A phenylalanine on a helix of the target, a DUF192 domain-containing protein from Spiribacter sp. 2438, is the landmark of this binding site. Around it lie other hydrophobic side chains, several arginines and an aspartate. The binder is a 78-residue minibinder. All structures and outcomes here come from computational prediction, and real binding may differ.

Target sequence: MPEPRGSAVSWRRLKRLTLVSTREPGRSLKVYRARSFQDRLVGLLGTKHPPEANEALMLSPAGSVHTIGMRYPLTLVYLAADWRVLAIHPAIPPGRVIRAPRGAGHCLEMNPAPVWCPTAGEQLQEAMTPP

Starting binder: MEEERERLREYLEDVLSRGGRAVLLIGIANEEDLASAESVLAFVEREFPGIEVRYYDFRMTEDEQVRVFEDFAELPAQ

Co-folded model of the target and the binder:
């Protein structure tokens, strides 16, 4: 009975992929990918808890992102289309606007205190397992 | 599509139930989003007339996008 979420339709039903660090073996994120317009529009809005510390919601594609209406802080990580880390905004409180860096293709919305956070300039890679 | 719309509907109902400013910000990342944005606008206008819709898109300069957000950015008292 998957009812206790802040939403009747959980964002964890989105297609999942794993992004891994090419710099630090063993470092990975469980990523739920929002591709459709409405999934990207809604994102994490209306939820009461952030993603788990090893999870992310990824907006693909992504432009500037806002935290208006959020109930908790988020760490935001912008990626180029090829998974290169462009910018990191740790623990952004609700009610903020973050401009997309030039070249942004995706944005990860993460726990404000993740188990592992990518670093700017780092190349991430999708795990080789097909979806 | 209806499942995706259910998440949006649930969020909008929650926003209206809280009172205060009821604005939906729509980000348009590319030209492919334009038709979807129009569909969402029509849905919101039809079923949630009390919600104001504002948008920002890929055609705007960074300064223009910031201006869209200026009236909404409240400090962390939320």
């Amino acid at each position: 009975m998957p009812e206790p979420r802040g939403s009747a339709v959980s964002w964890r039903r989105l297609k999942r992929l794993t992004l891994v660090s090419t710099r630090e073996p063993g470092r990975s994120l469980k990523v739920y990918r929002a591709r459709s317009f409405q999934d990207r529009l809604v994102g994490l809005l209306g939820t009461k808890h952030p993603p788990e510390a090893n999870e992310a919601l990824m907006l693909s594609p992504a432009g500037s992102v806002h935290t208006i209406g959020m109930r908790y802080p988020l760490t935001l990580v912008y990626l180029a289309a090829d998974w290169r880390v462009l910018a990191i905004h740790p623990a952004i409180p609700p009610g903020r606007v973050i401009r997309a860096p030039r070249g942004a293709g995706h944005c990860l919305e993460m726990n404000p205190a993740p188990v592992w956070c990518p670093t700017a300039g780092e190349q991430l890679q999708e795990a080789m397992t097909p979806p | 599509m209806e499942e995706e719309r259910e998440r949006l509907r649930e969020y909008l109902e929650d926003v209206l139930s809280r009172g205060g400013r009821a604005v939906l910000l729509i980000g348009i990342a590319n030209e492919e989003d334009l038709a979807s944005a129009e569909s969402v606008l029509a849905f919101v206008e039809r079923e949630f007339p009390g919600i104001e819709v504002r948008y920002y898109d890929f055609r705007m300069t960074e300064d223009e996008q910031v201006r869209v957000f200026e009236d909404f950015a409240e400090l962390p008292a939320q």

At the start, the binder's first helix runs along target Gln38, Asp39 and Val42, while its second helix and first strand surround that phenylalanine, target Phe37. Its third helix reaches target Ile68 and Val97. Each round is compared with the parent sequence, the best design so far. Mutations always refer to the binder.

## Round 1: position 56

What does Tyr56Gln do in the second strand?

Result: The ranking is about the same, and the parent stays. Tyrosine rests against target Ser64 and hydrogen-bonds to its backbone, whereas glutamine only grazes it. That contact appears dispensable.

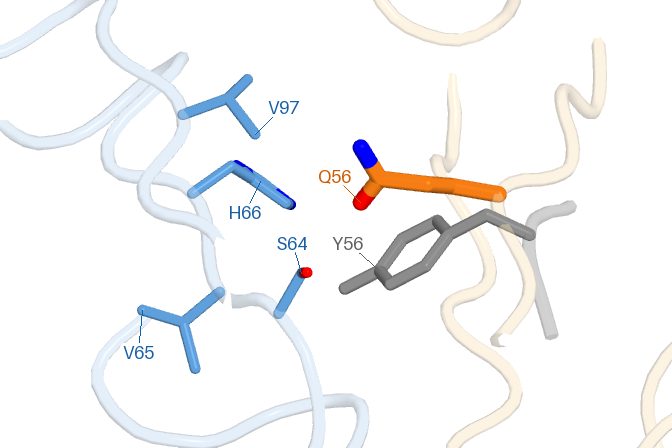
Tyr56Gln beside target Ser64, Val65, His66 and Val97, with the old side chain gray, the new one orange and target residues blue. Each close-up shows one of several predicted models, with close polar atoms joined by dashes; the text counts only contacts that most of the models share.

## Round 2: position 73

How does Ala73Leu, in the third helix, fare?

Result: Predicted binding is essentially unchanged, so alanine stays. It hardly reaches target Gly95, while the longer leucine packs against target Ile68. The added hydrophobic contact brings no evident benefit.

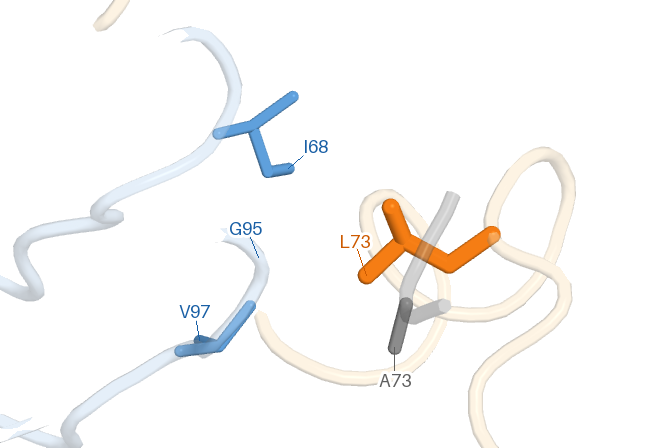
Ala73Leu with target Ile68, Gly95 and Val97.

## Round 3: positions 26 and 29

What follows from Ile26Met in the first strand with Ala29Gln in the adjoining loop?

Result: The pair is predicted to improve binding and is carried forward. Methionine keeps isoleucine's contacts with target Phe37 and Leu41, and glutamine, like alanine, only skims target Arg40 and Gly63. Elsewhere, binder Leu24 meets target Leu41, and binder Glu62 gains a salt bridge to target Arg99. The benefit may be indirect, and neither mutation can be credited alone.

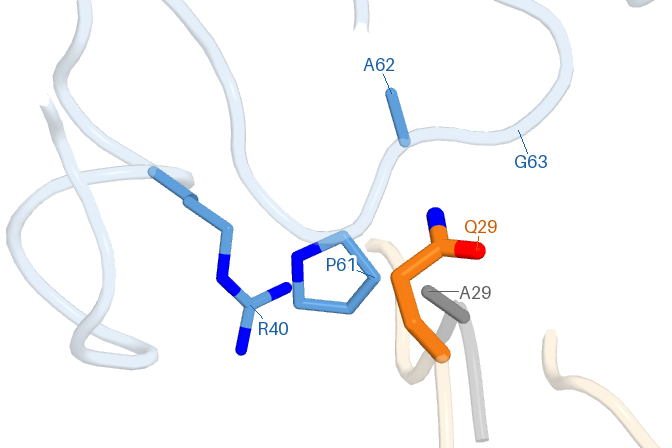
Ala29Gln with target Arg40, Pro61, Ala62 and Gly63.

## Round 4: positions 33 and 40

How do Asp33Leu and Val40Ile affect the second helix?

Result: The variant ranks far lower and is dropped; no reliable binding arrangement emerges. In the parent, both residues touch target Phe37, and Asp33 also pairs with target Arg40. Leucine cannot form that salt bridge, and isoleucine may crowd target Phe37 and Gln38. Either could be responsible.

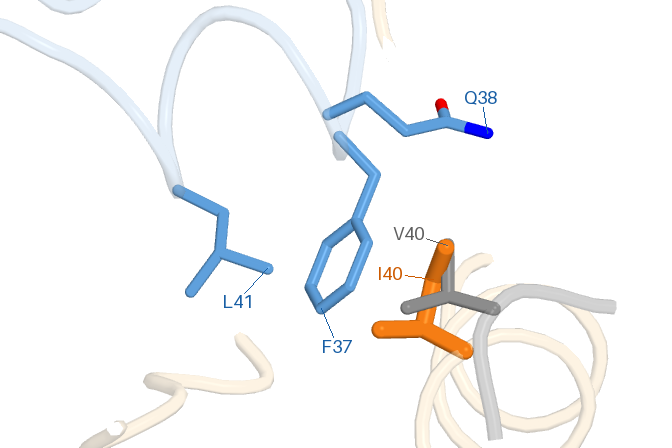
Val40Ile with target Phe37, Gln38 and Leu41.

## Round 5: position 27

What happens with Gly27Met in the first strand?

Result: This design is predicted to bind much more tightly and becomes the parent. Glycine, lacking a side chain, just brushes target Phe37. Methionine reaches target Leu41 and His66, plausibly filling an empty space with nonpolar surface. Binder Glu6 also gains a salt bridge to target Arg13.

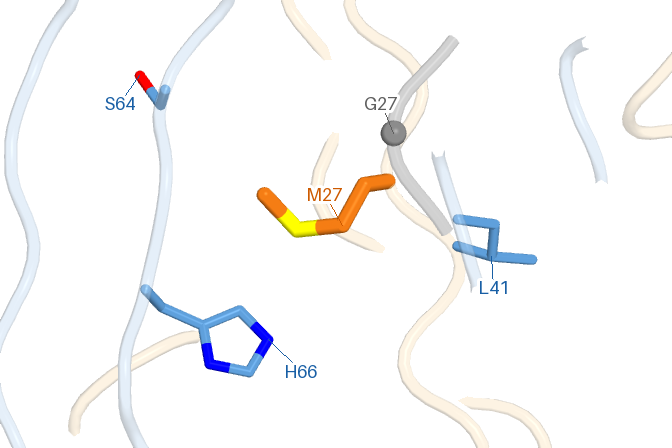
Gly27Met with target Leu41, Ser64 and His66.

## Round 6: position 74

What does the charge reversal Glu74Arg do in the third helix?

Result: The ranking holds about level, and glutamate stays. Neither side chain makes lasting contact with the target, which probably explains the indifference to charge.

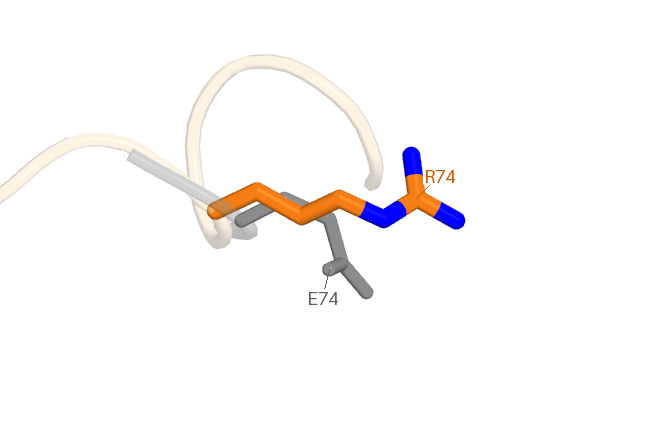
Glu74Arg, with no target residue close enough to draw.

## Round 7: position 73

How does Ala73Asn compare with the parent?

Result: It is predicted to weaken binding greatly and is discarded. In this parent, Ala73 packs against target Ile68. Asparagine loses that contact, and binder Met27 leaves target Leu41. Since leucine is tolerated in an earlier parent, polarity or asparagine's poor fit in helices is a likelier cause than size.

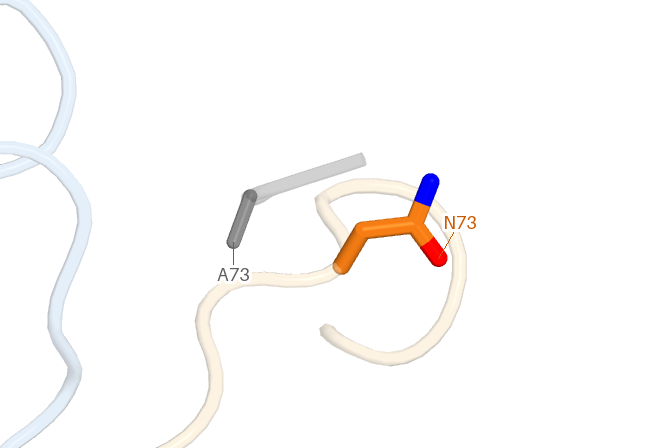
Ala73Asn, with the old binder laid onto the new pose and no target residue close enough to draw.

## Round 8: position 8

What is the effect of Leu8Glu in the first helix?

Result: The design ranks far lower, and leucine stays. Leucine lies against target Val42, whereas the glutamate variant cannot be placed with confidence. Burying a charge against this hydrophobic surface would probably be costly.

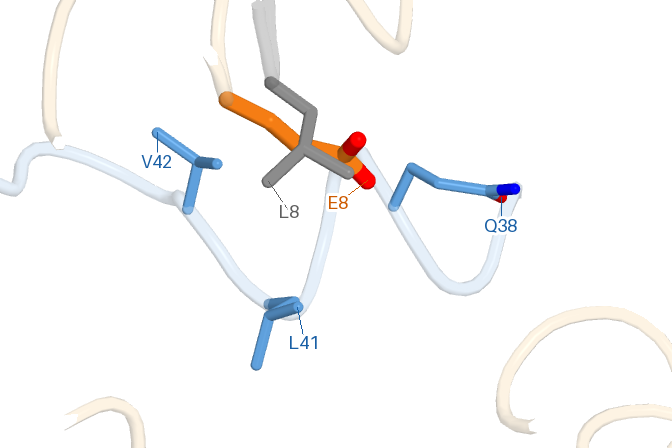
Leu8Glu with target Gln38, Leu41 and Val42.

## Round 9: position 66

What does Val66Thr change in the third helix?

Result: Predicted binding weakens sharply, so the parent stands. Valine scarcely touches target Arg99, and threonine hydrogen-bonds to it. However, the binder shifts, separating its Met27 from target Leu41 and its Glu6 from target Arg13. The new bond apparently cannot offset the rearrangement.

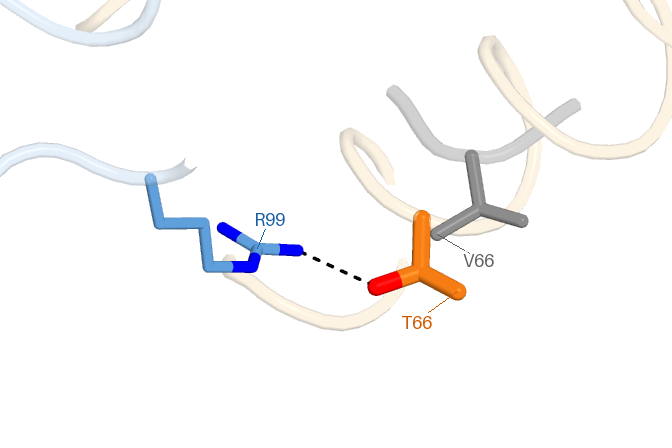
Val66Thr with target Arg99.

## Round 10: position 27

How does Met27Pro fare in the first strand?

Result: It is predicted to impair binding severely and is not kept. Proline gives up methionine's contact with target His66 but touches target Phe37, Arg40 and Leu41, with a backbone hydrogen bond to Arg40. These contacts do not explain the drop. Proline's ring may distort the strand, consistent with binder Gln29 leaving target Gly63.

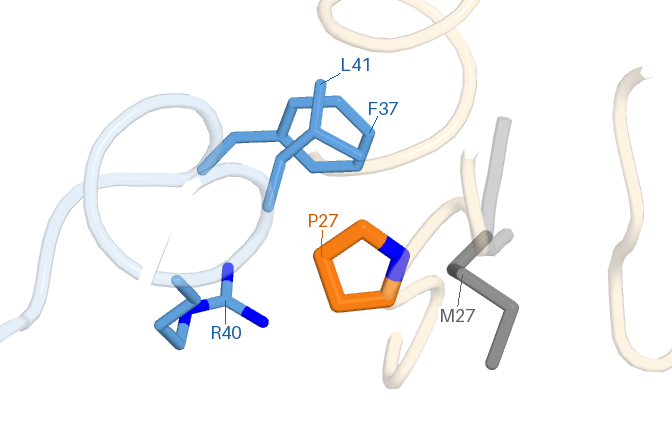
Met27Pro with target Phe37, Arg40 and Leu41, the old binder laid onto the new pose.

## Round 11: positions 4, 11 and 73

What comes of Glu4Leu and Tyr11Trp in the first helix, with Ala73Arg in the third?

Result: The combination ranks far lower and is set aside, its placement uncertain. In the parent, Glu4 touches target Ser36, Tyr11 covers target Leu45 and Gly46, and Ala73 meets target Ile68. Tryptophan could be too bulky or arginine too polar, but no single cause is isolated.

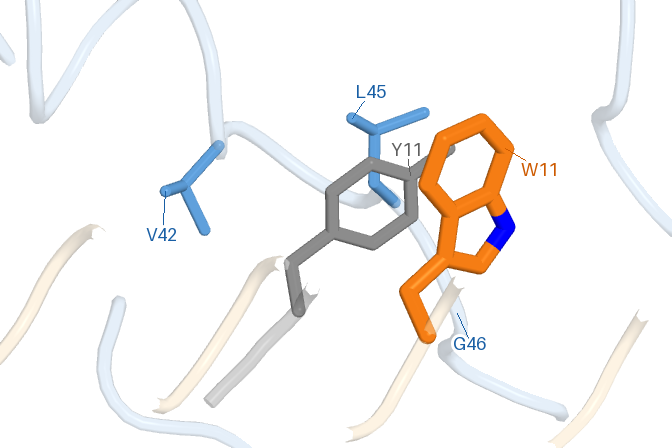
Tyr11Trp with target Val42, Leu45 and Gly46.

## Round 12: positions 4, 29 and 37

How do Glu4Arg, Gln29Arg and Ala37Phe act together?

Result: The variant is predicted to bind much more weakly and is dropped. The binder moves, and its Arg4 gains a salt bridge to target Asp39. Arg29, however, trades glutamine's hydrogen bond to the target Ser64 backbone for a place beside positively charged target Arg40. The new phenylalanine touches target Phe37, as alanine does. Repulsion and crowding are both plausible.

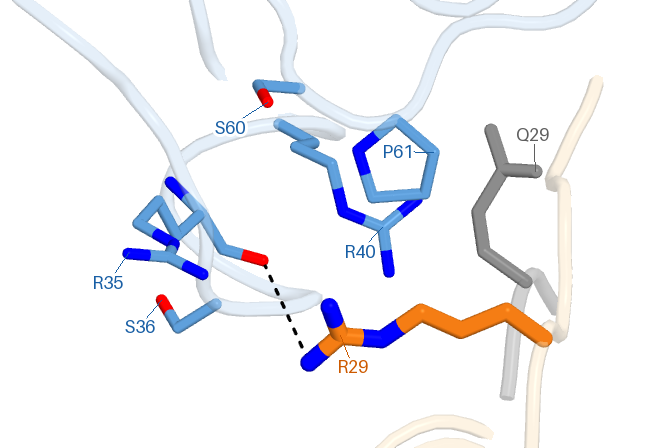
Gln29Arg with target Arg35, Ser36, Arg40, Ser60 and Pro61, the old binder laid onto the new pose.

## Round 13: position 7

What does Arg7Glu do in the first helix?

Result: It ranks far lower, and arginine stays. Arginine forms a salt bridge with target Asp39, hydrogen-bonds to the backbone of target Asp39 and Gly43, and lies along target Trp11, Leu14 and Val42. With glutamate, no dependable pose is found. It would likely repel the aspartate, and it cannot donate those hydrogen bonds.

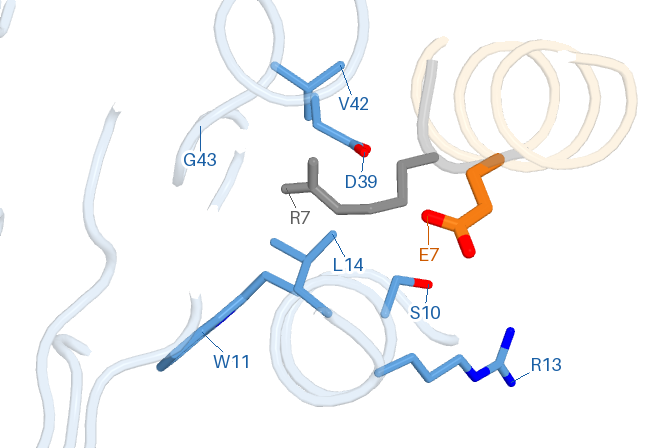
Arg7Glu laid onto the parent's pose, with target Trp11, Leu14, Asp39, Val42 and Gly43.

## Round 14: position 37

What happens with Ala37Leu in the second helix?

Result: A large loss of binding is predicted, so alanine remains. Alanine sits against target Phe37, yet the larger leucine only grazes it, and binder Met27 loses target Leu41. Extra bulk may prevent a close approach, which would also fit round 12.

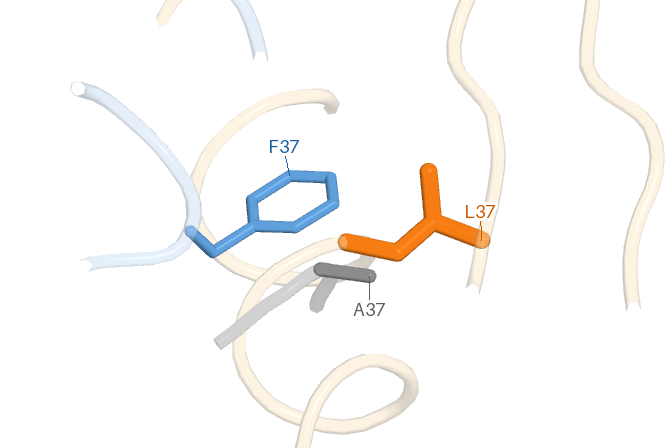
Ala37Leu with target Phe37.

## Round 15: positions 7 and 73

How does Arg7Glu fare alongside Ala73Arg?

Result: The pair ranks far lower and is discarded. The model cannot settle on a complex once Arg7, the partner of target Asp39, and Ala73, the neighbor of target Ile68, are replaced. Arg7Glu alone has this effect, so little is learned about Ala73Arg.

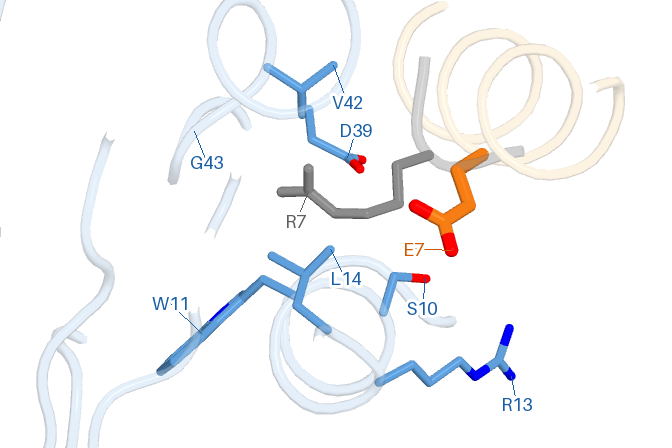
Arg7Glu from this double mutant laid onto the parent's pose, with target Trp11, Leu14, Asp39, Val42 and Gly43.

## Round 16: positions 8, 10 and 18

What do Leu8Tyr, Glu10Asp and Arg18Lys do in the first helix?

Result: They are predicted to weaken binding, and the parent stays. Tyrosine keeps leucine's contact with target Val42 and adds target Gln38 and Leu41. Position 10 remains marginal, and position 18 remains positive beside target Arg71. Binder Tyr11 loses target Gly46 and binder Phe69 loses target Ile68, suggesting a poorer fit whose source is unresolved.

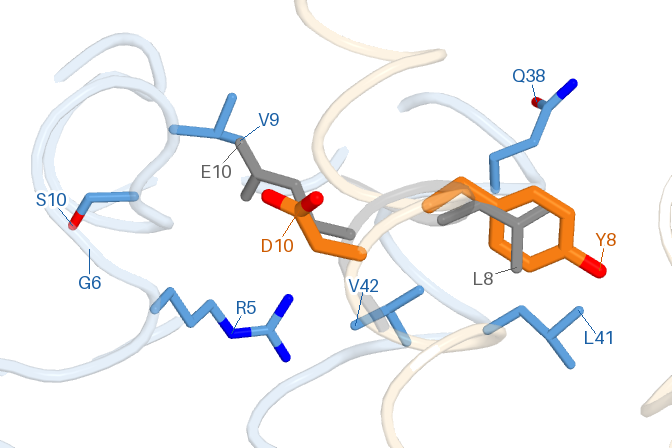
Leu8Tyr and Glu10Asp with target Arg5, Val9, Gln38, Leu41 and Val42.

## Round 17: positions 15, 36 and 76

What follows from Val15Leu, Ser36Asp and Pro76Ala, one in each helix?

Result: The set is predicted to strengthen binding and becomes the parent. Position 15 still has no steady target contact, Asp36 touches target Phe37 as serine does, and Ala76 now brushes target Ile68. Binder Glu3 replaces Glu6 in pairing with target Arg13, and binder Glu4 hydrogen-bonds to target Ser36 and Gln38. The mutated residues' contacts explain little; leucine and alanine may stabilize their helices.

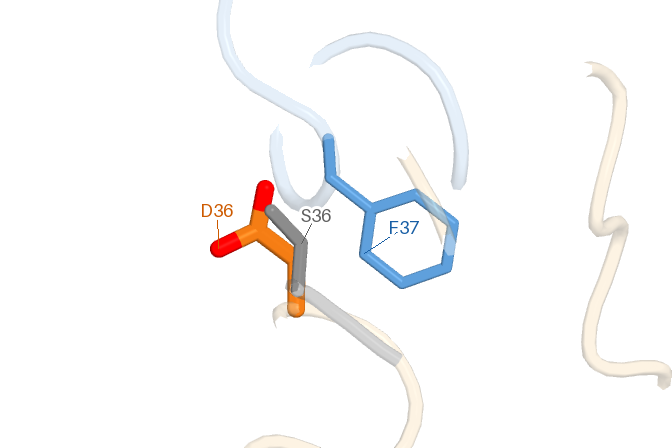
Ser36Asp with target Phe37.

## Round 18: position 27

How does Met27Leu compare in the first strand?

Result: Predicted binding is about equal, and methionine stays. Both side chains pack against target Leu41, suggesting that a medium-sized hydrophobic residue matters more than methionine itself.

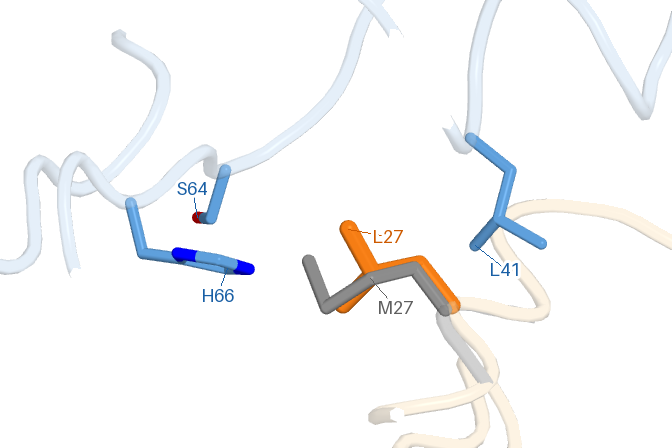
Met27Leu with target Leu41, Ser64 and His66.

## Round 19: positions 4, 18 and 56

What is the effect of Glu4Asn, Arg18Trp and Tyr56Glu together?

Result: The variant ranks lower and is not kept. Asn4 has only a backbone hydrogen bond to target Gln38, losing glutamate's bond to target Ser36. Trp18 packs against target Arg71, removing a like-charge pairing but also a hydrogen bond to the target Gly69 backbone. Position 56 loses its faint contact with target Ser64. Binder Met27 also leaves target Leu41. These losses may contribute, but the mutations' effects cannot be separated.

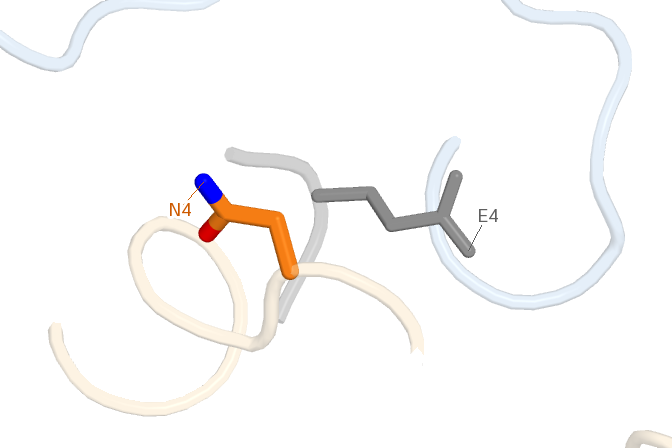
Glu4Asn, with the old binder laid onto the new pose and no target residue close enough to draw.

## What this target wants

The best design is that of round 17, carrying Val15Leu, Ile26Met, Gly27Met, Ala29Gln, Ser36Asp and Pro76Ala. It ranks far higher than the start, and its interface is predicted with confidence.

Final binder: MEEERERLREYLEDLLSRGGRAVLLMMIQNEEDLADAESVLAFVEREFPGIEVRYYDFRMTEDEQVRVFEDFAELAAQ

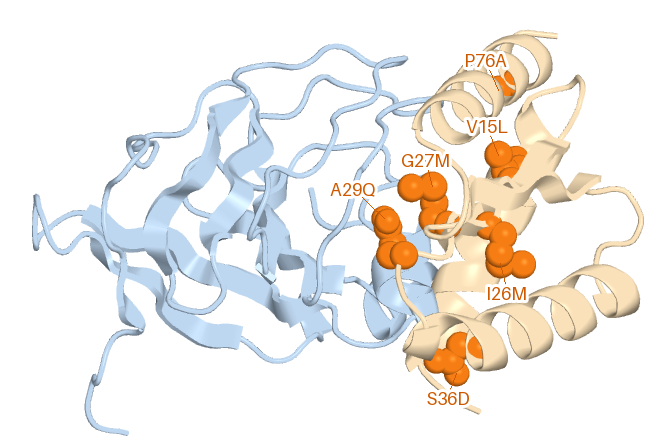
The final complex, with the target pale blue, the binder pale orange and side chains that differ from the start as orange spheres.

The predictions favor methionine or leucine at binder position 27 against target Leu41, arginine at 7 facing target Asp39, and leucine at 8 against target Val42. Around target Phe37, they favor a small alanine at 37, with Met26, Asp33, Asp36 and Val40 completing the contact. Position 73 appears to suit a nonpolar residue, and position 66 valine over threonine.

Binder Tyr11, Phe69 and Phe72 supply further packing, while Glu3, Asp14, Asp33 and Glu62 pair with target arginines, though none is tested alone. The predictions argue against glutamate at 7 or 8, proline or glycine at 27, bulk at 37 and asparagine at 73. They favor preserving the overall fit over adding a contact that disturbs it.